How does a small helical protein grip a sheet whose exposed hydrophobic side chains lie among arginines and lysines? It has to cover the greasy patch while giving the surrounding positive charges either water or a suitable partner. That is the problem posed by this site on the probable transcription termination protein NusA from the Asgard group. Every structure and binding effect described here is a computed prediction, and none is a measurement.

The target sequence, possibly one domain of the protein: MWIKLSASGIKLSVEQMKTMRIFEGVTKVSPLDCIIDKKLDRIIFLVKRGTVGMAIGRNGTNIKKLKSIFGKDVDIVENDEEPERLIKNALGPAKVLKVDVVDRKRKGKIAFVKVSRDERGLAIGKDGRNIERARVIAKRHFDIENVIIA

The starting minibinder: SPAMTPGERERFLRLKEAAAVAELQYYQDRHGPDAPWSPEVVRFVAEILDFDFDERRQRAQLDEVRRLERERGRPLTEEELRALFRRYMRQ

The predicted pose of the binder on its target:
Amino acid sequence: MWIKLSASGIKLSVEQMKTMRIFEGVTKVSPLDCIIDKKLDRIIFLVKRGTVGMAIGRNGTNIKKLKSIFGKDVDIVENDEEPERLIKNALGPAKVLKVDVVDRKRKGKIAFVKVSRDERGLAIGKDGRNIERARVIAKRHFDIENVIIA
Amino acid sequence: SPAMTPGERERFLRLKEAAAVAELQYYQDRHGPDAPWSPEVVRFVAEILDFDFDERRQRAQLDEVRRLERERGRPLTEEELRALFRRYMRQ
Repeated sequence: MWIKLSASGIKLSVEQMKTMRIFEGVTKVSPLDCIIDKKLDRIIFLVKRGTVGMAIGRNGTNIKKLKSIFGKDVDIVENDEEPERLIKNALGPAKVLKVDVVDRKRKGKIAFVKVSRDERGLAIGKDGRNIERARVIAKRHFDIENVIIA
Repeated sequence: SPAMTPGERERFLRLKEAAAVAELQYYQDRHGPDAPWSPEVVRFVAEILDFDFDERRQRAQLDEVRRLERERGRPLTEEELRALFRRYMRQ
């Protein structure tokens, strides 16, 4: 059941709001969104520009606490109002050279991502964990139907 | 012929994505790592991803890929995928 919209107009469930309150209590960073990814058993938090370091904490102390509290992996992604930058941030730690978003009208939007060939594996991540993070964020925040890494 | 399972439909989607990637990588190899993608290559890659094969054709194409992989004892290369999907798009 959706009971609140975020500042960006994204719908939040009761579960998501409880999860975001725990994150804020541990990190002292107010997240903009959270995505509960049951397929890969993780929680993805979207945070305001410049607050990722505080959210992670010195030597990862905050992220370790969050993983212990939630009993699953925790990803933290820096938000951006531009879809190209948000997708780039969602594919970290890989170095993204360029993102092009193409609007196909009836078929929706696709993002094409350029990385150096030796970084492609890192951009995809083990079991697709990094590319799937970018796909979920891009769909949720910009209605982008797919992300393709060259 | 039997309907495709959800796993087979997912496998076919991944083949389309791999063919799309192969086209982008082929472009990058010819024009250099810093060259912007042309509008033409972007449109063609989007066409691969959007190409709507009926289920019978998708089954036949998946079966062909499986047969080729079995005969060669390995996954198809980027060039093999690129050539195969260029042929499929012409049919």

The binder has 91 residues, and every target residue mentioned is numbered 97 or above. Each step makes one or more substitutions in the incumbent, the best design so far, and is compared with it.

What does D50->W do on the binder's second helix? Predicted binding is weaker. The aspartate forms a salt bridge with target R104 and lies against K107. The tryptophan variant cannot be placed reliably, so its contacts are unknown, but trading an acid for a bulky neutral ring plausibly sacrifices charge pairing.

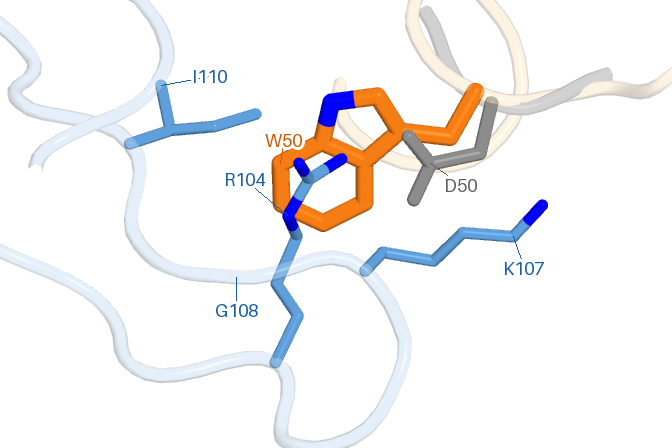
D50->W laid onto the earlier design's pose near target R104, K107 and I110, with the old side chain gray, the new one orange and target residues blue. Only one of the repeated predictions is pictured each time, with dashes for its possible hydrogen bonds; the text counts only contacts that most of the models share.

How does V45->A, on the same helix, fare? Computed binding goes up sharply, and this becomes the incumbent. Alanine touches target F112 just as valine does, and binder A46 and L49 now reach that ring too. The smaller side chain probably lets the helix settle more closely against the sheet.

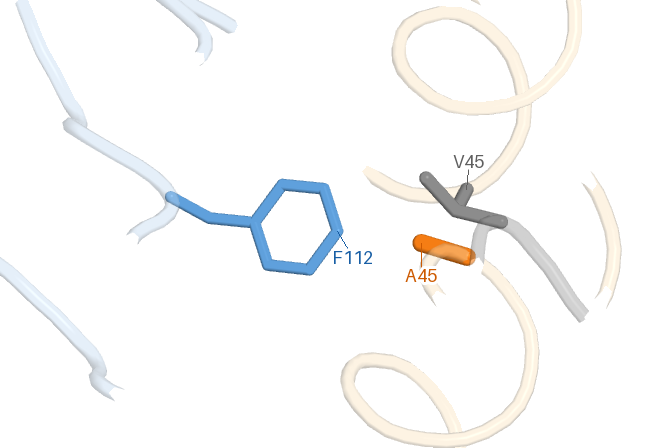
V45->A beside target F112.

What about P33->E/R43->E, in the loop and second helix respectively? The pair is predicted to be helpful and is carried forward. E33 keeps proline's backbone hydrogen bond to target K114, adds contact with L97 and S116, and hydrogen-bonds to the S116 backbone. Position 43 has no steady partner before or after, though its charge reversal may suit this basic surface. Neither substitution can be credited alone.

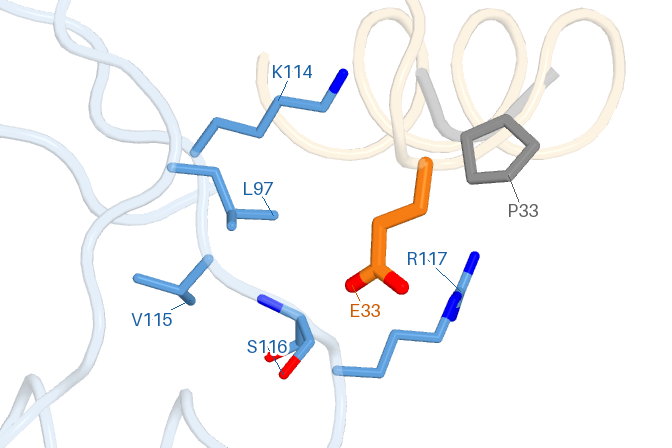
P33->E with target L97, K114 and S116.

What follows from A46->M on the second helix? It ranks far lower. Methionine retains alanine's contacts with target V102 and F112 and adds R104, while binder E17 gains a salt bridge to R135. However, binder V42 loses D100, L49 loses I110, and E33 loses its hydrogen bond to S116. The longer side chain may prop the helix away from the sheet.

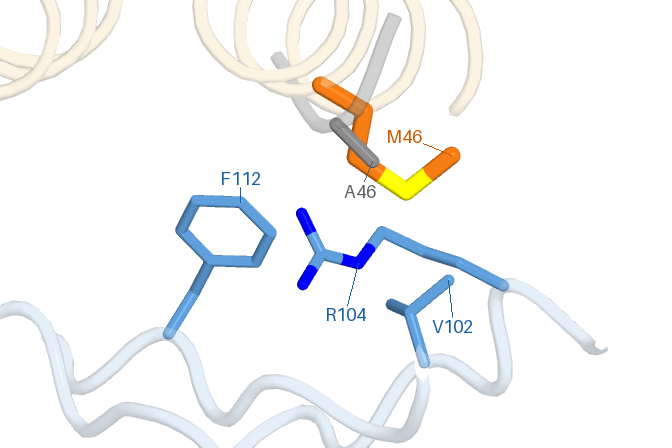
A46->M among target V102, R104 and F112.

Does the loop substitution D34->N matter? It is predicted to be harmless, ranking about level, and the incumbent stays. Both side chains only graze target K114, suggesting that this charge contributes little. Binder E33 loses its hydrogen bond to S116 at no evident cost.

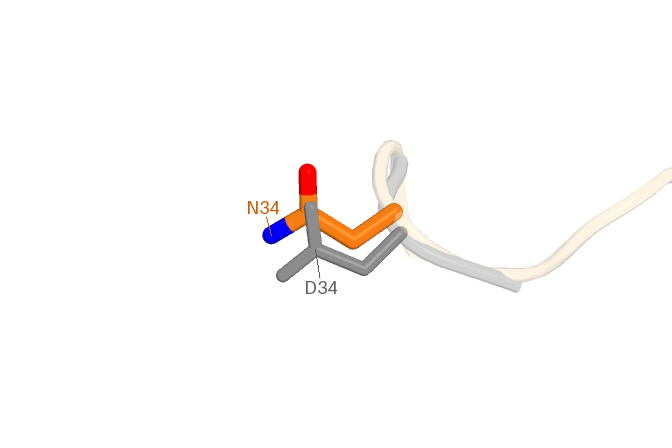
D34->N, with no target residue near enough to draw.

What happens when E47->D shortens an acid on the second helix? Predicted binding is stronger, giving a new incumbent. The glutamate has no steady contact, whereas aspartate forms a salt bridge with target R104. Binder E43 now pairs with that arginine too, and A46 rests against it. Elsewhere, E17 trades its hydrogen bond to N146 for contact with I148, and E33 loses its bond to S116. The shorter acid seems to help gather binder side chains around R104.

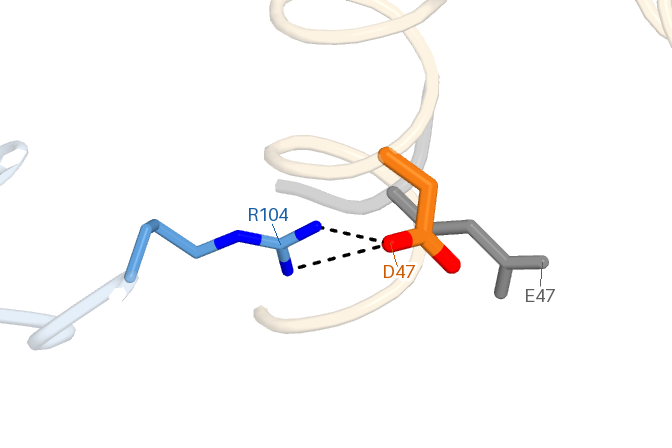
E47->D beside target R104.

How is A46->Q received? It is expected to hurt badly. Alanine fits against target R104 and F112, while the glutamine variant has no dependable binding geometry. Since both greasy methionine and polar glutamine fare poorly here, size is the likeliest common cause.

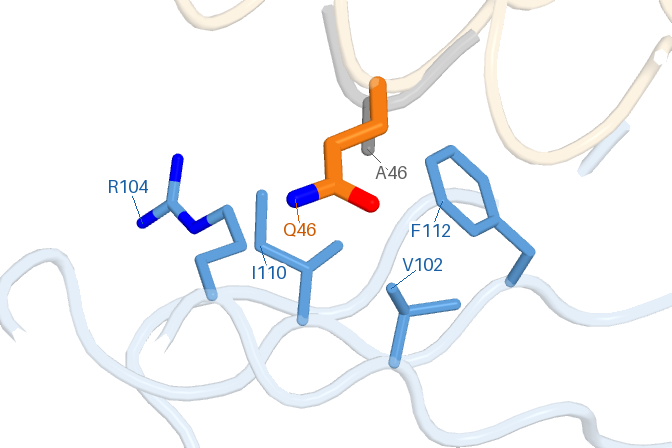
A46->Q with target V102, R104, I110 and F112.

Where does D50->H rank? It ranks lower than the incumbent. Histidine touches target R104, K107 and I110, keeps the backbone hydrogen bond to K107 and adds a bond to that residue's backbone. Yet the salt bridge to R104 disappears, and among other shifts, binder V42 loses V102 and A46 loses R104. Together with the tryptophan result, this suggests that negative charge is worth more here than added contact.

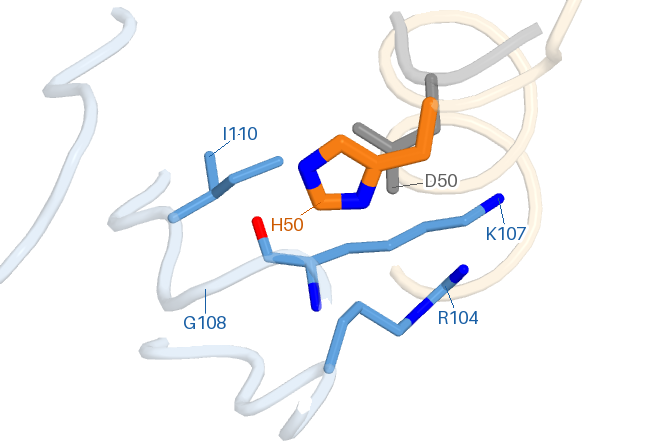
D50->H near target R104, K107 and I110.

What is the effect of D47->Y? Computed binding goes down. Tyrosine finds no steady partner in place of aspartate's salt bridge, and binder E43 and A46 also let go of target R104. This supports the idea that D47 holds the cluster together.

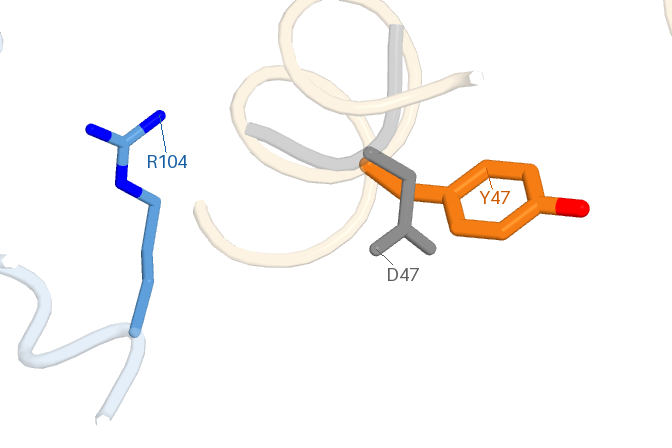
D47->Y beside target R104.

And D29->G/D47->E, which spans the first and second helices? The pair is predicted to be harmful. The salt bridges from D29 to target R117 and from D47 to R104 both vanish, and neither replacement makes a lasting contact. Among other changes, binder Q25 leaves R117. The earlier comparison at position 47 already favors aspartate, so the glycine's own cost is uncertain.

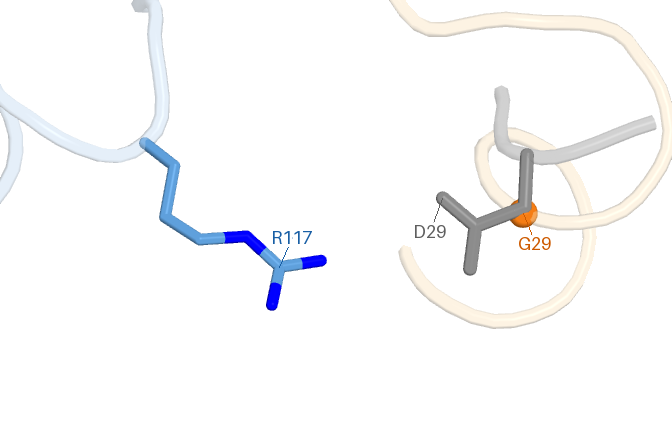
D29->G beside target R117.

How does the loop respond to E33->G/A35->G? Predicted binding is much weaker. Position 33 loses its contacts with target L97 and S116 and its backbone hydrogen bond to K114, which it now merely brushes. G35 keeps alanine's backbone bond to K114. Two glycines may make the loop too flexible, though their effects cannot be separated.

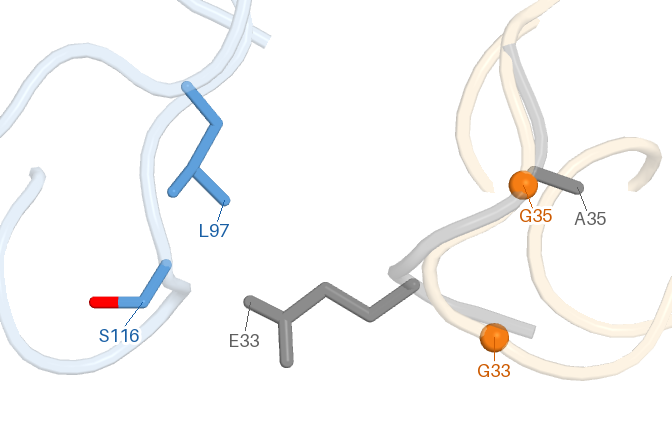
E33->G/A35->G with target L97 and S116.

What does P36->Q do in the same loop? It is expected to hurt. Proline only skims target K114, and glutamine only skims K98, so direct contacts explain little. Binder E33 loses L97 and D50 loses its backbone hydrogen bond to K107, perhaps because proline's rigidity helps position the rest of the interface.

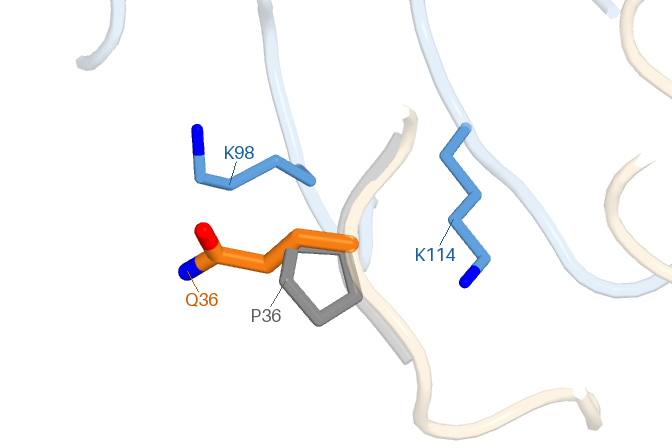
P36->Q near target K98 and K114.

What comes of V21->Y/A45->L, on the first and second helices? Computed binding falls steeply. In the incumbent, V21 sits against target A150 and A45 against F112, but the variant yields no trustworthy arrangement. Crowding by leucine would fit the advantage of alanine over valine, although the tyrosine could also be responsible.

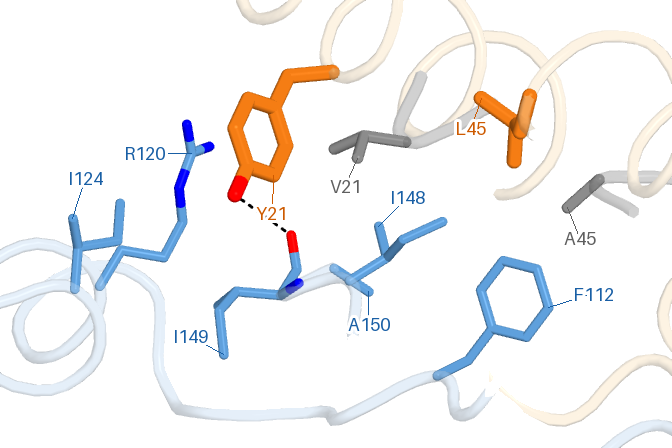
V21->Y/A45->L with target F112, R120, I124, I148 and A150.

How does E17->F on the first helix compare? It ranks far lower. Both residues touch target I148, while binder Q25 loses R117 and A46 gains a backbone hydrogen bond to R104. These shifts hardly explain so large a drop. Glutamate reaches target R135 or N146 in several other models, so this neighborhood may prefer a polar, acidic residue.

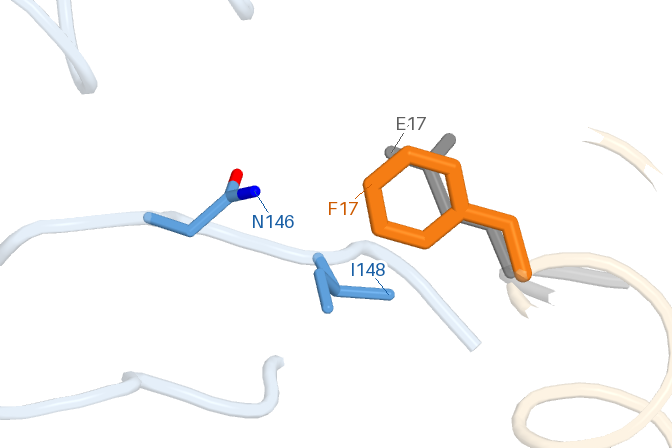
E17->F beside target N146 and I148.

What about L24->F, further along that helix? Predicted binding is weaker. Phenylalanine meets target F112 and A150 as leucine does, but binder Q25, Q28 and E33 lose their contacts with R117, K114 and L97 respectively. The ring probably takes up enough room to displace its neighbors.

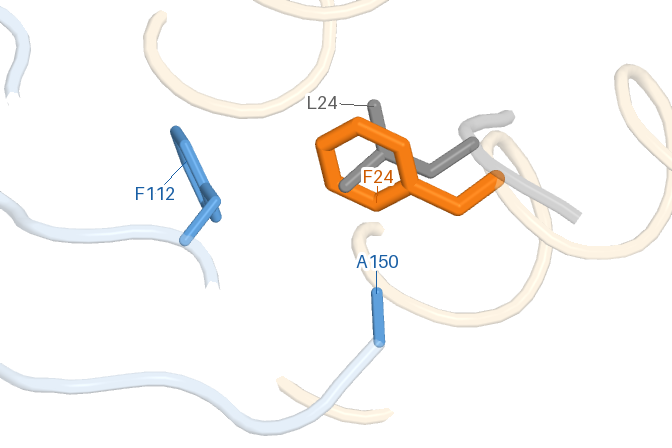
L24->F with target F112 and A150.

What does V42->L do on the second helix? It is expected to help, and it becomes the incumbent. Leucine keeps valine's contacts with target V102 and F112 and extends to D100. This position appears to have room for a longer hydrophobic side chain that covers more of the sheet.

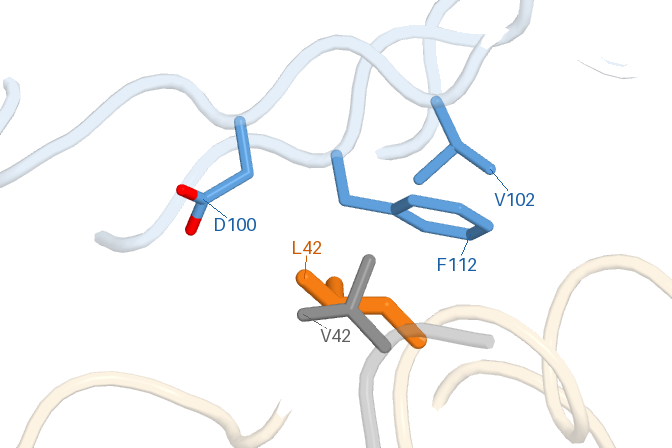
V42->L among target D100, V102 and F112.

That variant is the best overall. It carries P33->E/V42->L/R43->E/V45->A/E47->D, its interface is modelled with confidence, and its predicted binding is far stronger than the start's.

Its sequence: SPAMTPGERERFLRLKEAAAVAELQYYQDRHGEDAPWSPEVLEFAADILDFDFDERRQRAQLDEVRRLERERGRPLTEEELRALFRRYMRQ

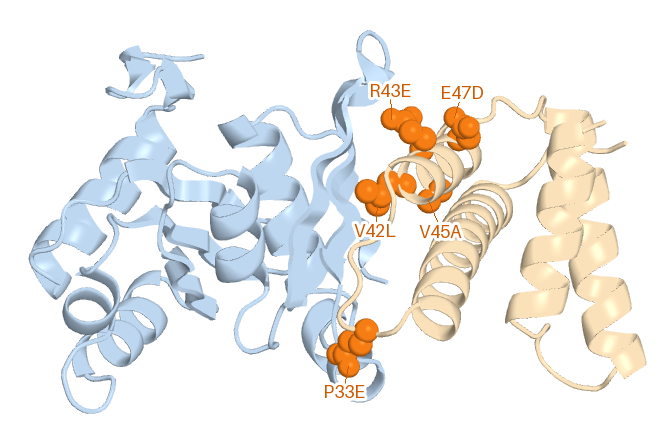
The whole final complex, with the target pale blue, the binder pale orange and side chains that differ from the start as orange spheres.

What, then, does this target want from a binder? The predictions favor a close hydrophobic fit around target F112, with small alanines at binder positions 45 and 46, leucines at 24, 42 and 49, and W37 reaching in from the loop. Around that core they favor acids facing the target's arginines: E43, D47 and D50 at R104, and D29 and E78 at R117, with aspartate preferred to glutamate at 47. They also favor keeping E17 and P36, along with a loop whose backbone at 33 and 35 hydrogen-bonds to target K114. They disfavor extra bulk at 45 or 46, aromatic replacements at 17, 24, 47 or 50, loss of the acids paired with R104, and glycines at both 33 and 35.